Shaping a nanobody against an allene oxide cyclase barrel-like protein

The binder covers a patch of strands and adjoining loops where acidic side chains mingle with arginines and a few hydrophobic residues. This surface belongs to an allene oxide cyclase barrel-like domain-containing protein from candidate phyla bacteria. All structures and binding outcomes here are computed predictions, and none comes from an assay.

Target sequence: MREVVFALEFRGAAGPVPGSPSERQARSTAPSQTLSPVLGGDGVRARVEPVEGERAVLQSRVERFGDGSFVEDGTIAYGSAGSVTFETLGRGWVGPAPVPGWVVGGVVWTITRGDGAFTGARGIITSNFTVGADGVVIDDHVARLYLP

Starting nanobody: QVQLQESGGGTVQPGGSLKLSCSAAPELIKEAFNMGWFRQAPGQEREFVAGINWGGGSTYYADSVKGRFTISRDNAMNAVYLQMNSVKAEDTAVYYCAATPRLSMFRSPSRWDYWGQGTQVTVSS

Computed backbone of the complex, before any changes:
């Protein structure tokens, strides 16, 4: 299998699921981009810079359990080439950010299915996200995919 | 066809104990990753009670039952149990066994694929 490792910052929002009050559904997108730290005398400056290419689209279902833990499953379309399906390993966590009104969280996903160019894909995605006071989700992924 | 079958329901006094059992068909066990118990009281929505991961054995509980109920499994018998201790009137409900091949353990009933027919538990003095 071939290993592909990359970072990708998604932006989006979540809303209610009709008939299912404990769940939310989420949609977020990411343009083709670089996500780079710059190290210098003032510390770390991180930059997300768009580049030419297609967009990724994530769609998911989320359930929070009231103790700060949650689960999520869904799909990520990586442009027109194909998609992966993922599920949560264990539980994610979400809690208050140091910025008032914001939350921060993280979760580990495993790839359970792929299609198109991702047929037979396996791997791990880590999601590290914030939700701002305005409800905007910023979700930074690191993916380690294994393609046949 | 019956792929999950509950037993052990009945009447119990407040503060008492009861043990529910769920038998799973062997072919279902090969597909199911999570098993659990839900309950439904009259006029209420079906709610999650407890879940167990079949492979790793991790257990999860609704806040309303944590510390009083224990979910467990018997891999040899393809069975899942719910030990109910210190029962309260609020525990009166039909209890359902459920299973899913999903790795993620959602508590929403819509995310569970297989269901038993239910067993009545009645807590009365």
């Amino acid at each position: 299998m071939r290993e592909v490792v990359f970072a990708l910052e998604f932006r989006g929002a979540a809303g209610p699921v009709p008939g299912s009050p404990s769940e939310r559904q989420a949609r977020s997108t990411a343009p083709s981009q670089t996500l780079s730290p710059v190290l210098g005398g003032d510390g770390v400056r991180a930059r997300v810079e768009p580049v030419e290419g297609e967009r990724a689209v994530l769609q998911s279902r989320v359930e929070r359990f009231g103790d700060g833990s949650f689960v999520e499953d869904g799909t990520i379309a990586y442009g027109s080439a194909g998609s992966v399906t993922f599920e949560t390993l264990g539980r994610g966590w979400v809690g208050p950010a140091p910025v008032p009104g914001w939350v921060v969280g993280g979760v580990v996903w495993t790839i359970t299915r792929g299609d198109g160019a991702f047929t037979g894909a396996r791997g791990i995605i880590t999601s590290n996200f914030t939700v701002g006071a305005d409800g905007v989700v910023i979700d930074d992924h690191v993916a380690r995919l294994y393609l046949p | 066809q019956v792929q999950l079958q509950e037993s052990g329901g009945g009447t119990v006094q407040p503060g008492g104990s009861l043990k529910l059992s769920c038998s799973a068909a062997p072919e279902l066990i090969k597909e199911a990753f999570n098993m659990g118990w839900f309950r439904q009281a009259p006029g209420q929505e079906r709610e999650f009670v407890a879940g167990i991961n079949w492979g790793g054995g991790s257990t999860y509980y609704a806040d309303s039952v944590k510390g009083r109920f224990t979910i467990s499994r018997d891999n040899a018998m393809n069975a899942v149990y719910l030990q109910m201790n210190s029962v309260k009137a609020e525990d009166t409900a039909v209890y359902y066994c459920a299973a899913t091949p999903r790795l993620s353990m959602f508590r929403s009933p819509s995310r569970w694929d297989y269901w038993g027919q239910g067993t009545q538990v009645t807590v009365s003095s």

Numbering runs sequentially along each chain, without an antibody scheme. The nanobody starts out binding mainly through CDR3, which includes positions 101 to 111. Substituted residues are always the binder's, and the residues they contact are the target's. Each mutant is compared with the parent sequence, meaning the best design so far.

1. Problem: Leu103 rests against target Glu87 and Leu89, while Arg107 lies on Phe65, close to Arg91. What does Leu103Ile + Arg107Tyr do? Solution: The mutant is predicted to bind more tightly and becomes the parent sequence. Both positions keep their backbone hydrogen bonds, to Glu87 and Glu63 respectively, though Ile103 loses the leucine's packing. Tyr107 still covers Phe65 without placing a positive charge beside Arg91, which may explain the gain.

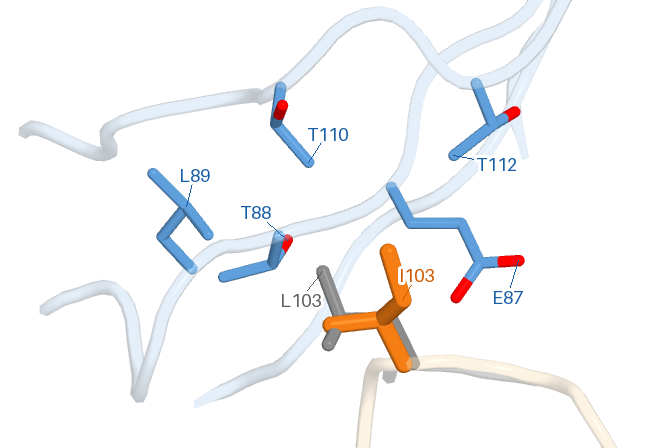
Leu103Ile near target Glu87, Thr88 and Leu89, with the old side chain gray, the new one orange and target residues blue. Each close-up shows one of several predicted models, with close polar atoms joined by dashes; the discussion ignores those that don't recur across predictions.

2. Problem: Arg102 forms a salt bridge with target Asp73, and Phe106 packs against Val71 and Asp73. How does Arg102Lys + Phe106Tyr fare? Solution: Predicted binding is about the same, so the parent sequence stays. Lys102 loses the salt bridge while Tyr106 gains a hydrogen bond to Asp73, and the two effects may cancel.

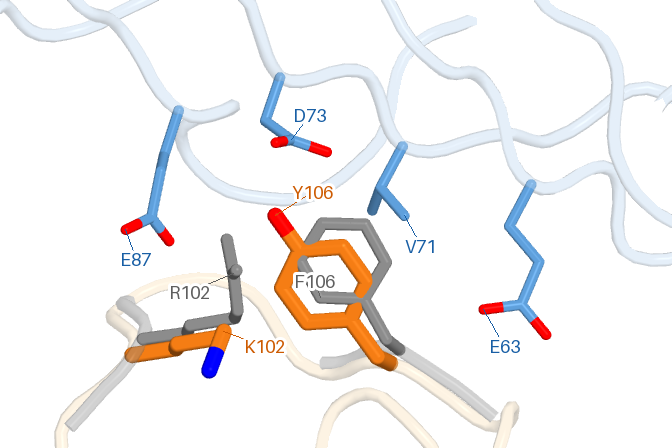
Arg102Lys + Phe106Tyr with target Glu63, Val71, Asp73 and Glu87.

3. Problem: The backbone of Ile103 bonds to target Glu87, and the Phe106 ring sits on Val71 and Asp73. What follows from Ile103Lys + Phe106Leu? Solution: This mutant is predicted to bind far more weakly, and no reliable complex emerges. Losing the broad aromatic face at 106 is a plausible cause, but the lysine could also be responsible.

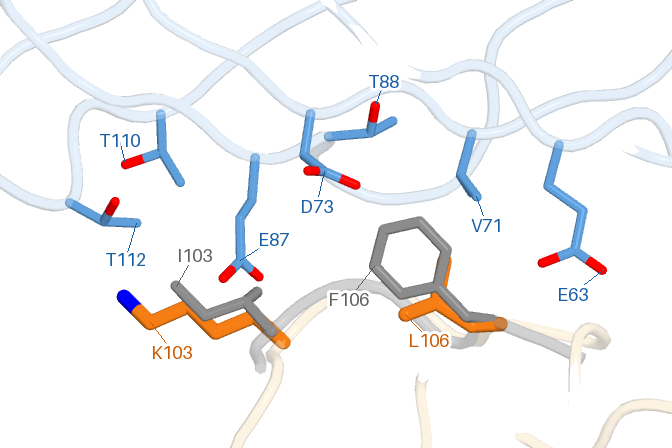
Ile103Lys + Phe106Leu with target Val71, Asp73 and Glu87.

4. Problem: Tyr60 in CDR2 leans on target Arg91, and Ser108 hydrogen bonds to Glu23 and, through its backbone, Glu63. What about Tyr60Lys + Ser108Asp? Solution: The pair is predicted to bind much more weakly, with no dependable pose. Each substitution probably brings like charges together, lysine near Arg91 and aspartate near the glutamates.

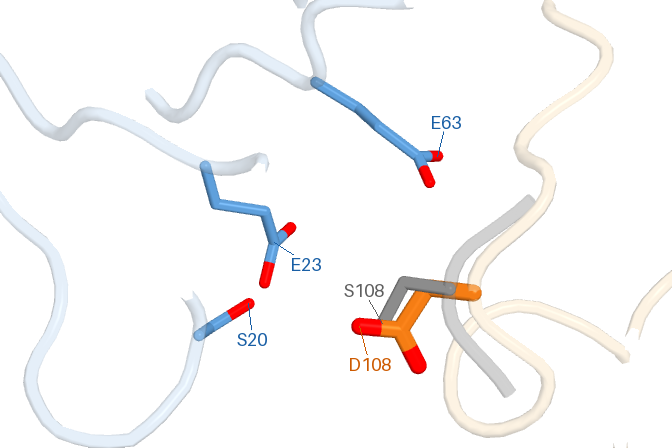
Ser108Asp with target Ser20, Glu23 and Glu63.

5. Problem: Tyr60 meets target Arg91, Ser104 hydrogen bonds to the Thr88 backbone, Phe106 covers Val71 and Tyr107 covers Phe65. What is the effect of Tyr60Trp + Ser104Ala + Phe106Tyr + Tyr107Phe? Solution: Together they give a design predicted to bind more weakly. Trp60 only grazes Arg91, and Ala104 cannot make the Thr88 bond. These losses may outweigh the new bond from Tyr106 to Asp73, while Phe107 keeps the old contacts.

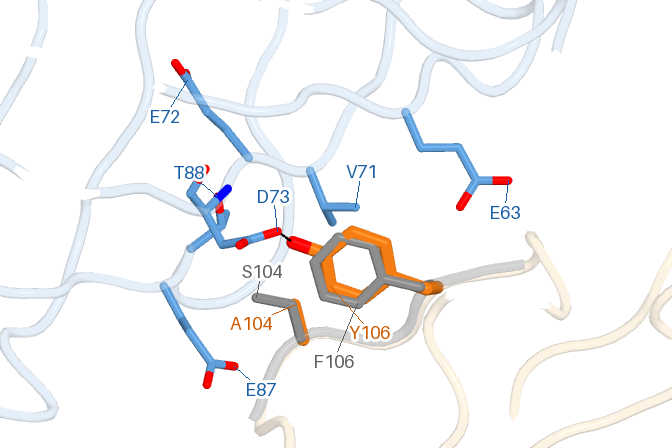
Ser104Ala + Phe106Tyr with target Val71, Asp73, Glu87 and Thr88.

6. Problem: Ser104 nestles among target Val71, Glu87 and Thr88, and Tyr107 lies on Phe65. What happens with Ser104Tyr + Tyr107Lys? Solution: The mutant is predicted to bind far more weakly and finds no convincing placement. Tyrosine may be too bulky for the serine's niche, and lysine would return positive charge to the vicinity of Arg91.

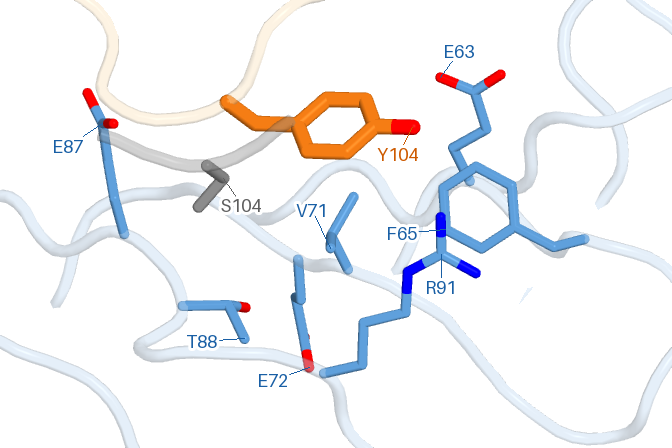
Ser104Tyr with target Val71, Glu72, Glu87 and Thr88.

7. Problem: Tyr60 packs against target Arg91, while Arg102 pairs with Asp73 and touches Glu87. How does Tyr60Phe + Arg102Leu compare? Solution: It is predicted to bind much more weakly. Phe60 scarcely reaches Arg91, and Leu102 touches Glu87 but makes no salt bridge. Since lysine also lost that bridge in mutant 2 with no net cost, positive charge here may matter more than the particular pairing.

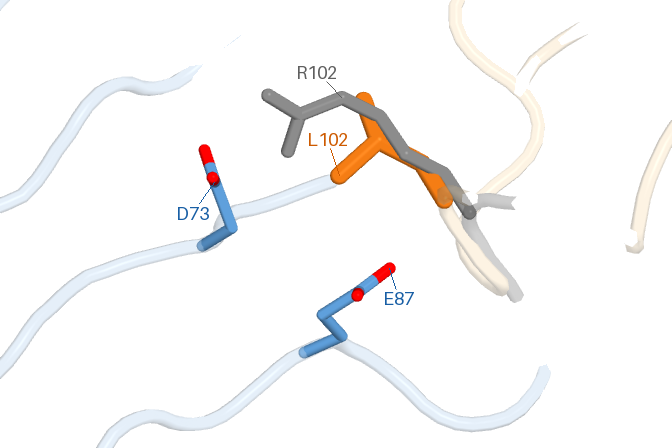
Arg102Leu with target Asp73 and Glu87.

8. Problem: Gly56 in CDR2 has no steady target contact, whereas Tyr107 rests on Phe65. Where does Gly56Asp + Tyr107Leu lead? Solution: The result is predicted to bind more weakly. Asp56 makes no lasting contact, Leu107 keeps the tyrosine's partners, and binder Arg102 slips off Glu87. The contacts explain little, though a ring may suit Phe65 better than leucine does.

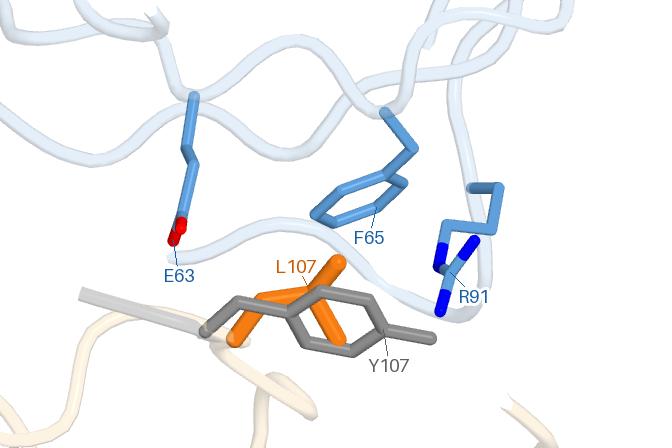
Tyr107Leu with target Glu63, Phe65 and Arg91.

9. Problem: Ser104 hydrogen bonds to the backbone of target Thr88, and Ser108 to Glu23. What comes of Ser104Thr + Ser108Lys? Solution: This combination is predicted to bind far more weakly, and its pose is uncertain. Threonine keeps a hydroxyl, but its extra methyl may crowd the site. This mutant alone cannot separate the two substitutions.

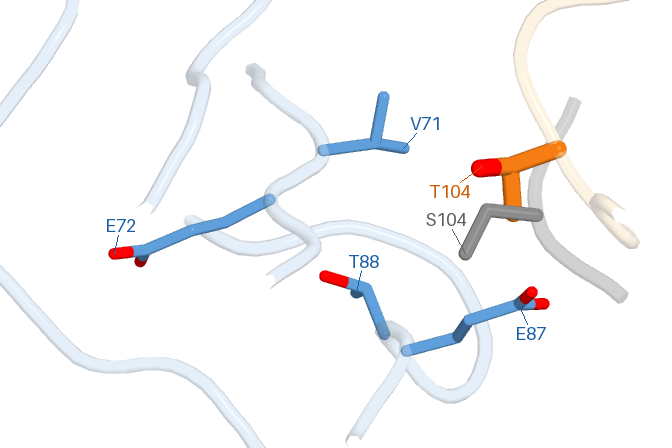
Ser104Thr with target Val71, Glu72, Glu87 and Thr88.

10. Problem: Phe33 in CDR1, Ser58 in CDR2 and Pro101 make no steady target contact, while Ser108 bonds to Glu23 and Glu63. What does Phe33Asn + Ser58Asp + Pro101Lys + Ser108Lys bring? Solution: The mutant is predicted to bind far more tightly and takes over as the parent sequence. Lys108 hydrogen bonds to Ser20 and lies along Glu23 and Glu63, where its charge should be welcome. The other three still make no steady contact but could influence loop shape. Mutant 9 also carried Lys108, so either Thr104 was harmful there or the lysine needs these companions.

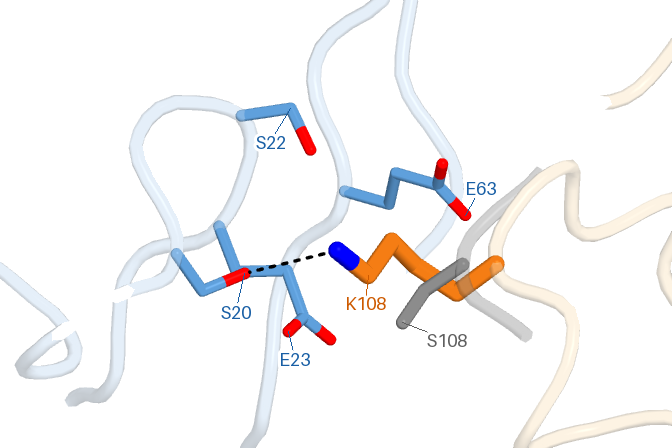
Ser108Lys with target Ser20, Ser22, Glu23 and Glu63.

11. Problem: Tyr60 packs on target Arg91 and Tyr107 on Phe65. What does removing both hydroxyls with Tyr60Phe + Tyr107Phe do? Solution: The design is predicted to bind more weakly. Both rings keep their contacts, so the cause is unclear, although polar hydroxyls may be better neighbors for Arg91.

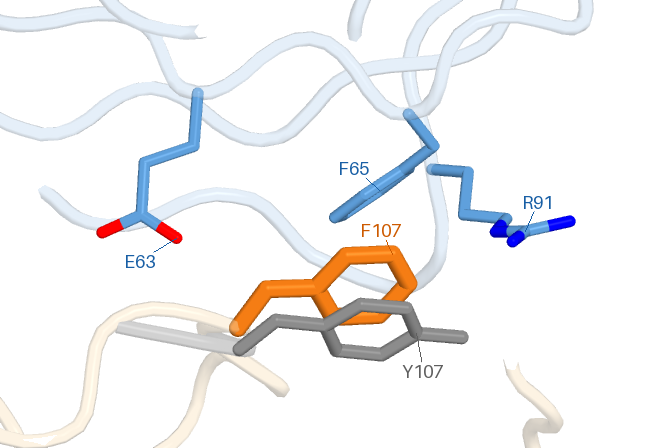
Tyr107Phe with target Glu63, Phe65 and Arg91.

12. Problem: Arg102 now forms salt bridges with target Asp73 and Glu87, and Lys108 touches Ser20, Glu23 and Glu63. How does Arg102Val + Lys108Arg turn out? Solution: It is predicted to bind much more weakly, with no trustworthy complex. Valine removes the charge facing two acids, echoing mutant 7, though the bulkier arginine at 108 may contribute.

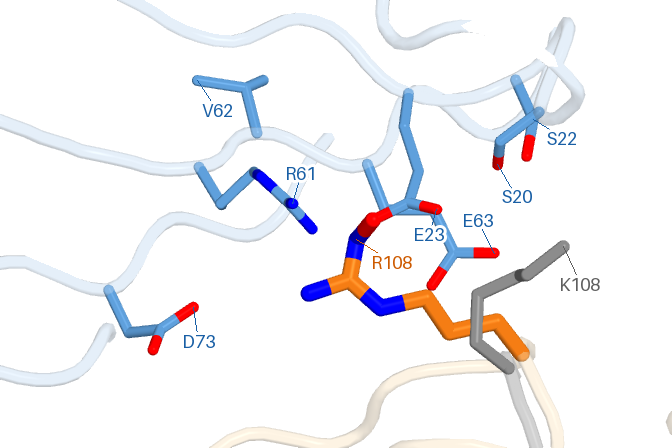
Lys108Arg with target Ser20, Glu23, Arg61 and Glu63.

13. Problem: Asn33 has no steady target contact, Ile103 bonds to Glu87, Tyr107 covers Phe65 and Lys108 reaches Ser20, Glu23 and Glu63. What results from Asn33Phe + Ile103Val + Tyr107Arg + Lys108Ser? Solution: This mutant, which restores three starting residues, is predicted to bind far more weakly. Val103 keeps its backbone bond, but Ser108 retains only the backbone bond to Glu63. Arg107 again sits near Arg91, and binder Tyr60 loses its hold on that residue. Repulsion and lost packing probably both count.

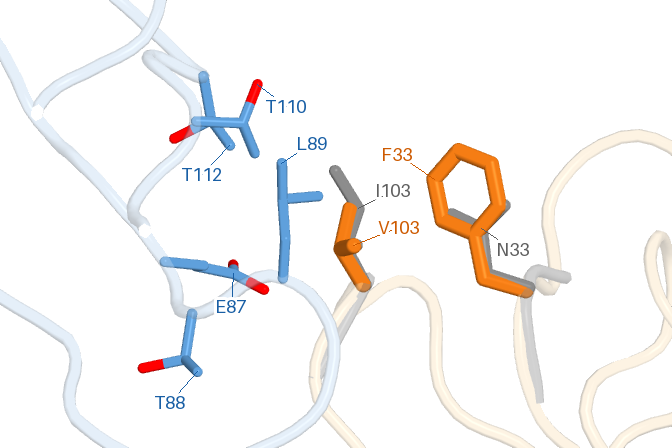
Asn33Phe + Ile103Val with target Glu87, Thr88 and Leu89.

14. Problem: Phe106 packs against target Val71 and Asp73, while Ser110 has no steady contact in this parent sequence. What is the outcome of Phe106Trp + Ser110Tyr? Solution: The mutant is predicted to bind more tightly and is the new parent sequence. Trp106 spreads across two strands, from Arg61 to Glu63 and from Val71 to Asp73. Tyr110 packs on Glu23 and hydrogen bonds to it and Arg61. Binder Lys108 gains a bond to Ser22 but loses its backbone bond to Glu63, and Arg102 releases Glu87. The wider coverage seems to outweigh those losses.

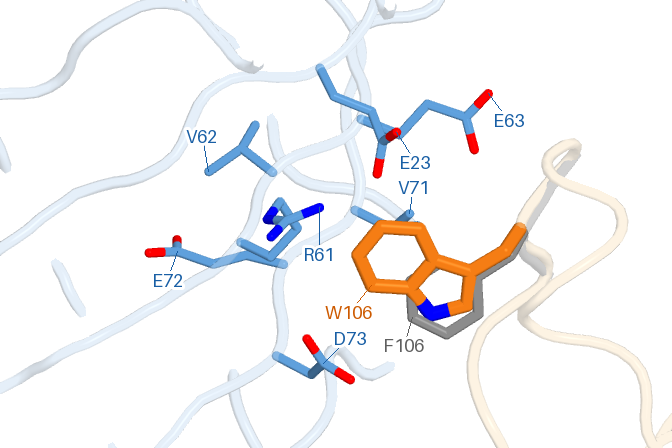
Phe106Trp with target Arg61, Val62, Glu63, Val71, Glu72 and Asp73.

15. Problem: Trp106 spans two target strands, and Tyr107 lies on Phe65 and now hydrogen bonds to Arg91. What does Trp106Phe + Tyr107Arg do? Solution: It is predicted to bind far more weakly and lacks a credible pose. Phenylalanine served in earlier parents, so suspicion falls mainly on arginine, which would trade a bond to Arg91 for repulsion.

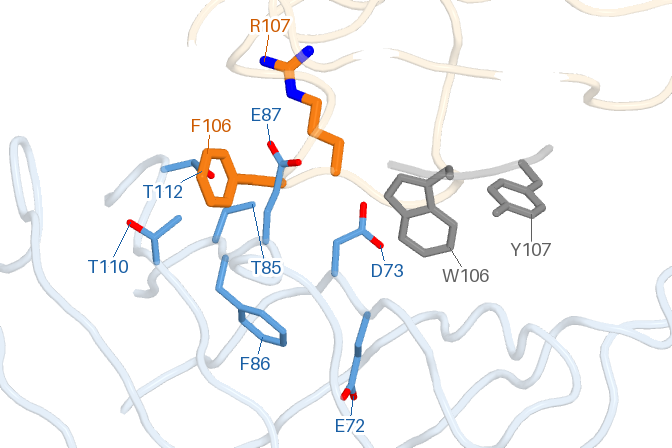
Trp106Phe + Tyr107Arg laid onto the parent's pose, with target Glu72, Asp73, Phe86 and Glu87.

16. Problem: Tyr107 contacts target Glu63, Phe65 and Arg91, and Tyr110 links Glu23 and Arg61. How does Tyr107Asp + Tyr110Phe perform? Solution: These substitutions yield a design predicted to bind much more weakly, without a settled pose. Aspartate might complement Arg91, but it offers Phe65 no ring and could repel Glu63. Phe110 lacks the hydroxyl for tyrosine's hydrogen bonds.

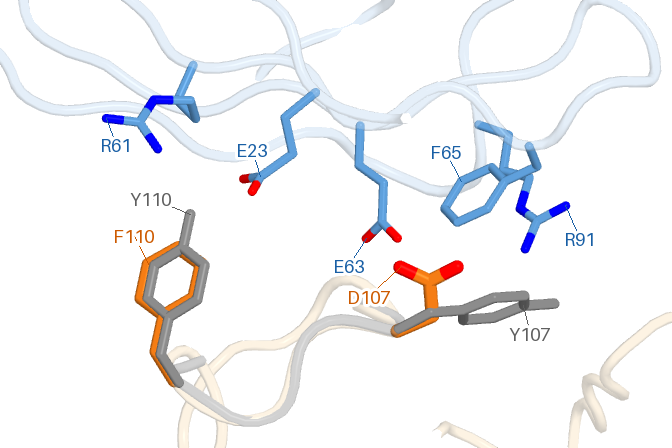
Tyr107Asp + Tyr110Phe overlaid on the parent's pose, with target Glu23, Arg61, Glu63, Phe65 and Arg91.

17. Problem: Ser104 touches target Val71 and bonds to Glu87 and Thr88, while Tyr110 bonds to Glu23 and Arg61. What follows Ser104Gly + Tyr110His? Solution: The mutant is predicted to bind more weakly. Gly104 keeps only the backbone bond to Glu87, His110 keeps only a bond to Glu23, and binder Tyr107 loses its bond to Arg91. The smaller residues apparently leave too much of the site unengaged.

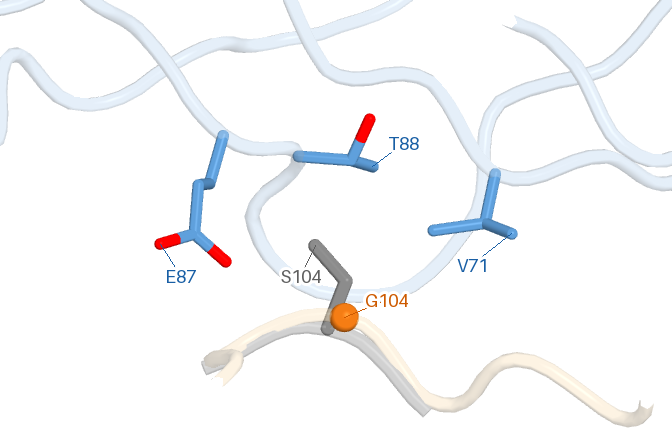
Ser104Gly with target Val71, Glu87 and Thr88.

18. Problem: Tyr60 rests on target Arg91, and Ser104 fits beside Val71 and Thr88. What does Tyr60Phe + Ser104Trp produce? Solution: The design is predicted to bind far more weakly and cannot be placed with confidence. Earlier Phe60 mutants kept a pose, so crowding by tryptophan is the likelier cause.

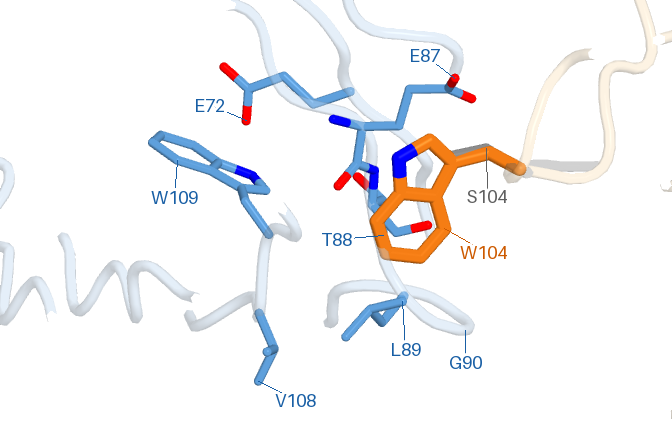
Ser104Trp overlaid on the parent's pose, with target Glu72, Glu87, Thr88 and Leu89.

The best design overall is mutant 14, which is predicted to bind far more tightly than the starting nanobody and has a confidently modelled interface. It carries Phe33Asn + Ser58Asp + Pro101Lys + Leu103Ile + Phe106Trp + Arg107Tyr + Ser108Lys + Ser110Tyr.

Final nanobody: QVQLQESGGGTVQPGGSLKLSCSAAPELIKEANNMGWFRQAPGQEREFVAGINWGGGDTYYADSVKGRFTISRDNAMNAVYLQMNSVKAEDTAVYYCAATKRISMWYKPYRWDYWGQGTQVTVSS

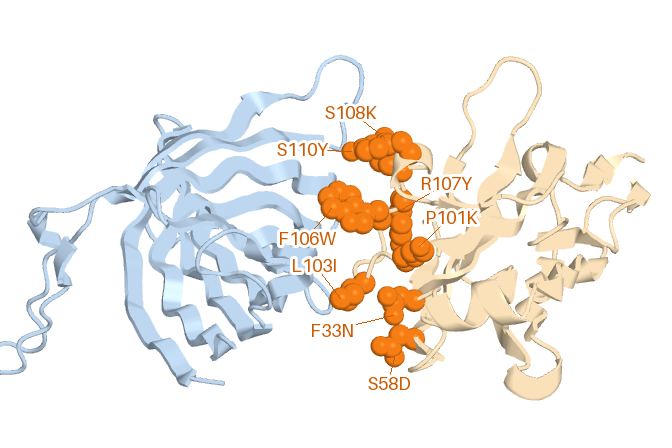
The whole final complex, with the target pale blue, the binder pale orange and side chains that differ from the start as orange spheres.

The predictions favor a CDR3 that combines aromatic coverage with well-placed positive charge, though every substitution was tested in company. Binder Trp106 covers the strands around target Val71, Tyr107 engages Phe65 and Arg91, and Tyr110 joins Glu23 to Arg61. Binder Arg102 and Arg111 pair with target Asp73, and Lys108 lies against Glu23 and Glu63. Binder Ile103 and Ser104 fasten the backbone to target Glu87, with the small serine also bonding to Thr88. Outside CDR3, tyrosine is favored at binder position 60, against target Arg91.

In the binder, the predictions argue against positive charge at 60 or 107, aspartate at 107 or 108, hydrophobic replacements for Arg102, loss of the ring at 106, removal of the tyrosine hydroxyls, and anything larger or smaller than serine at 104.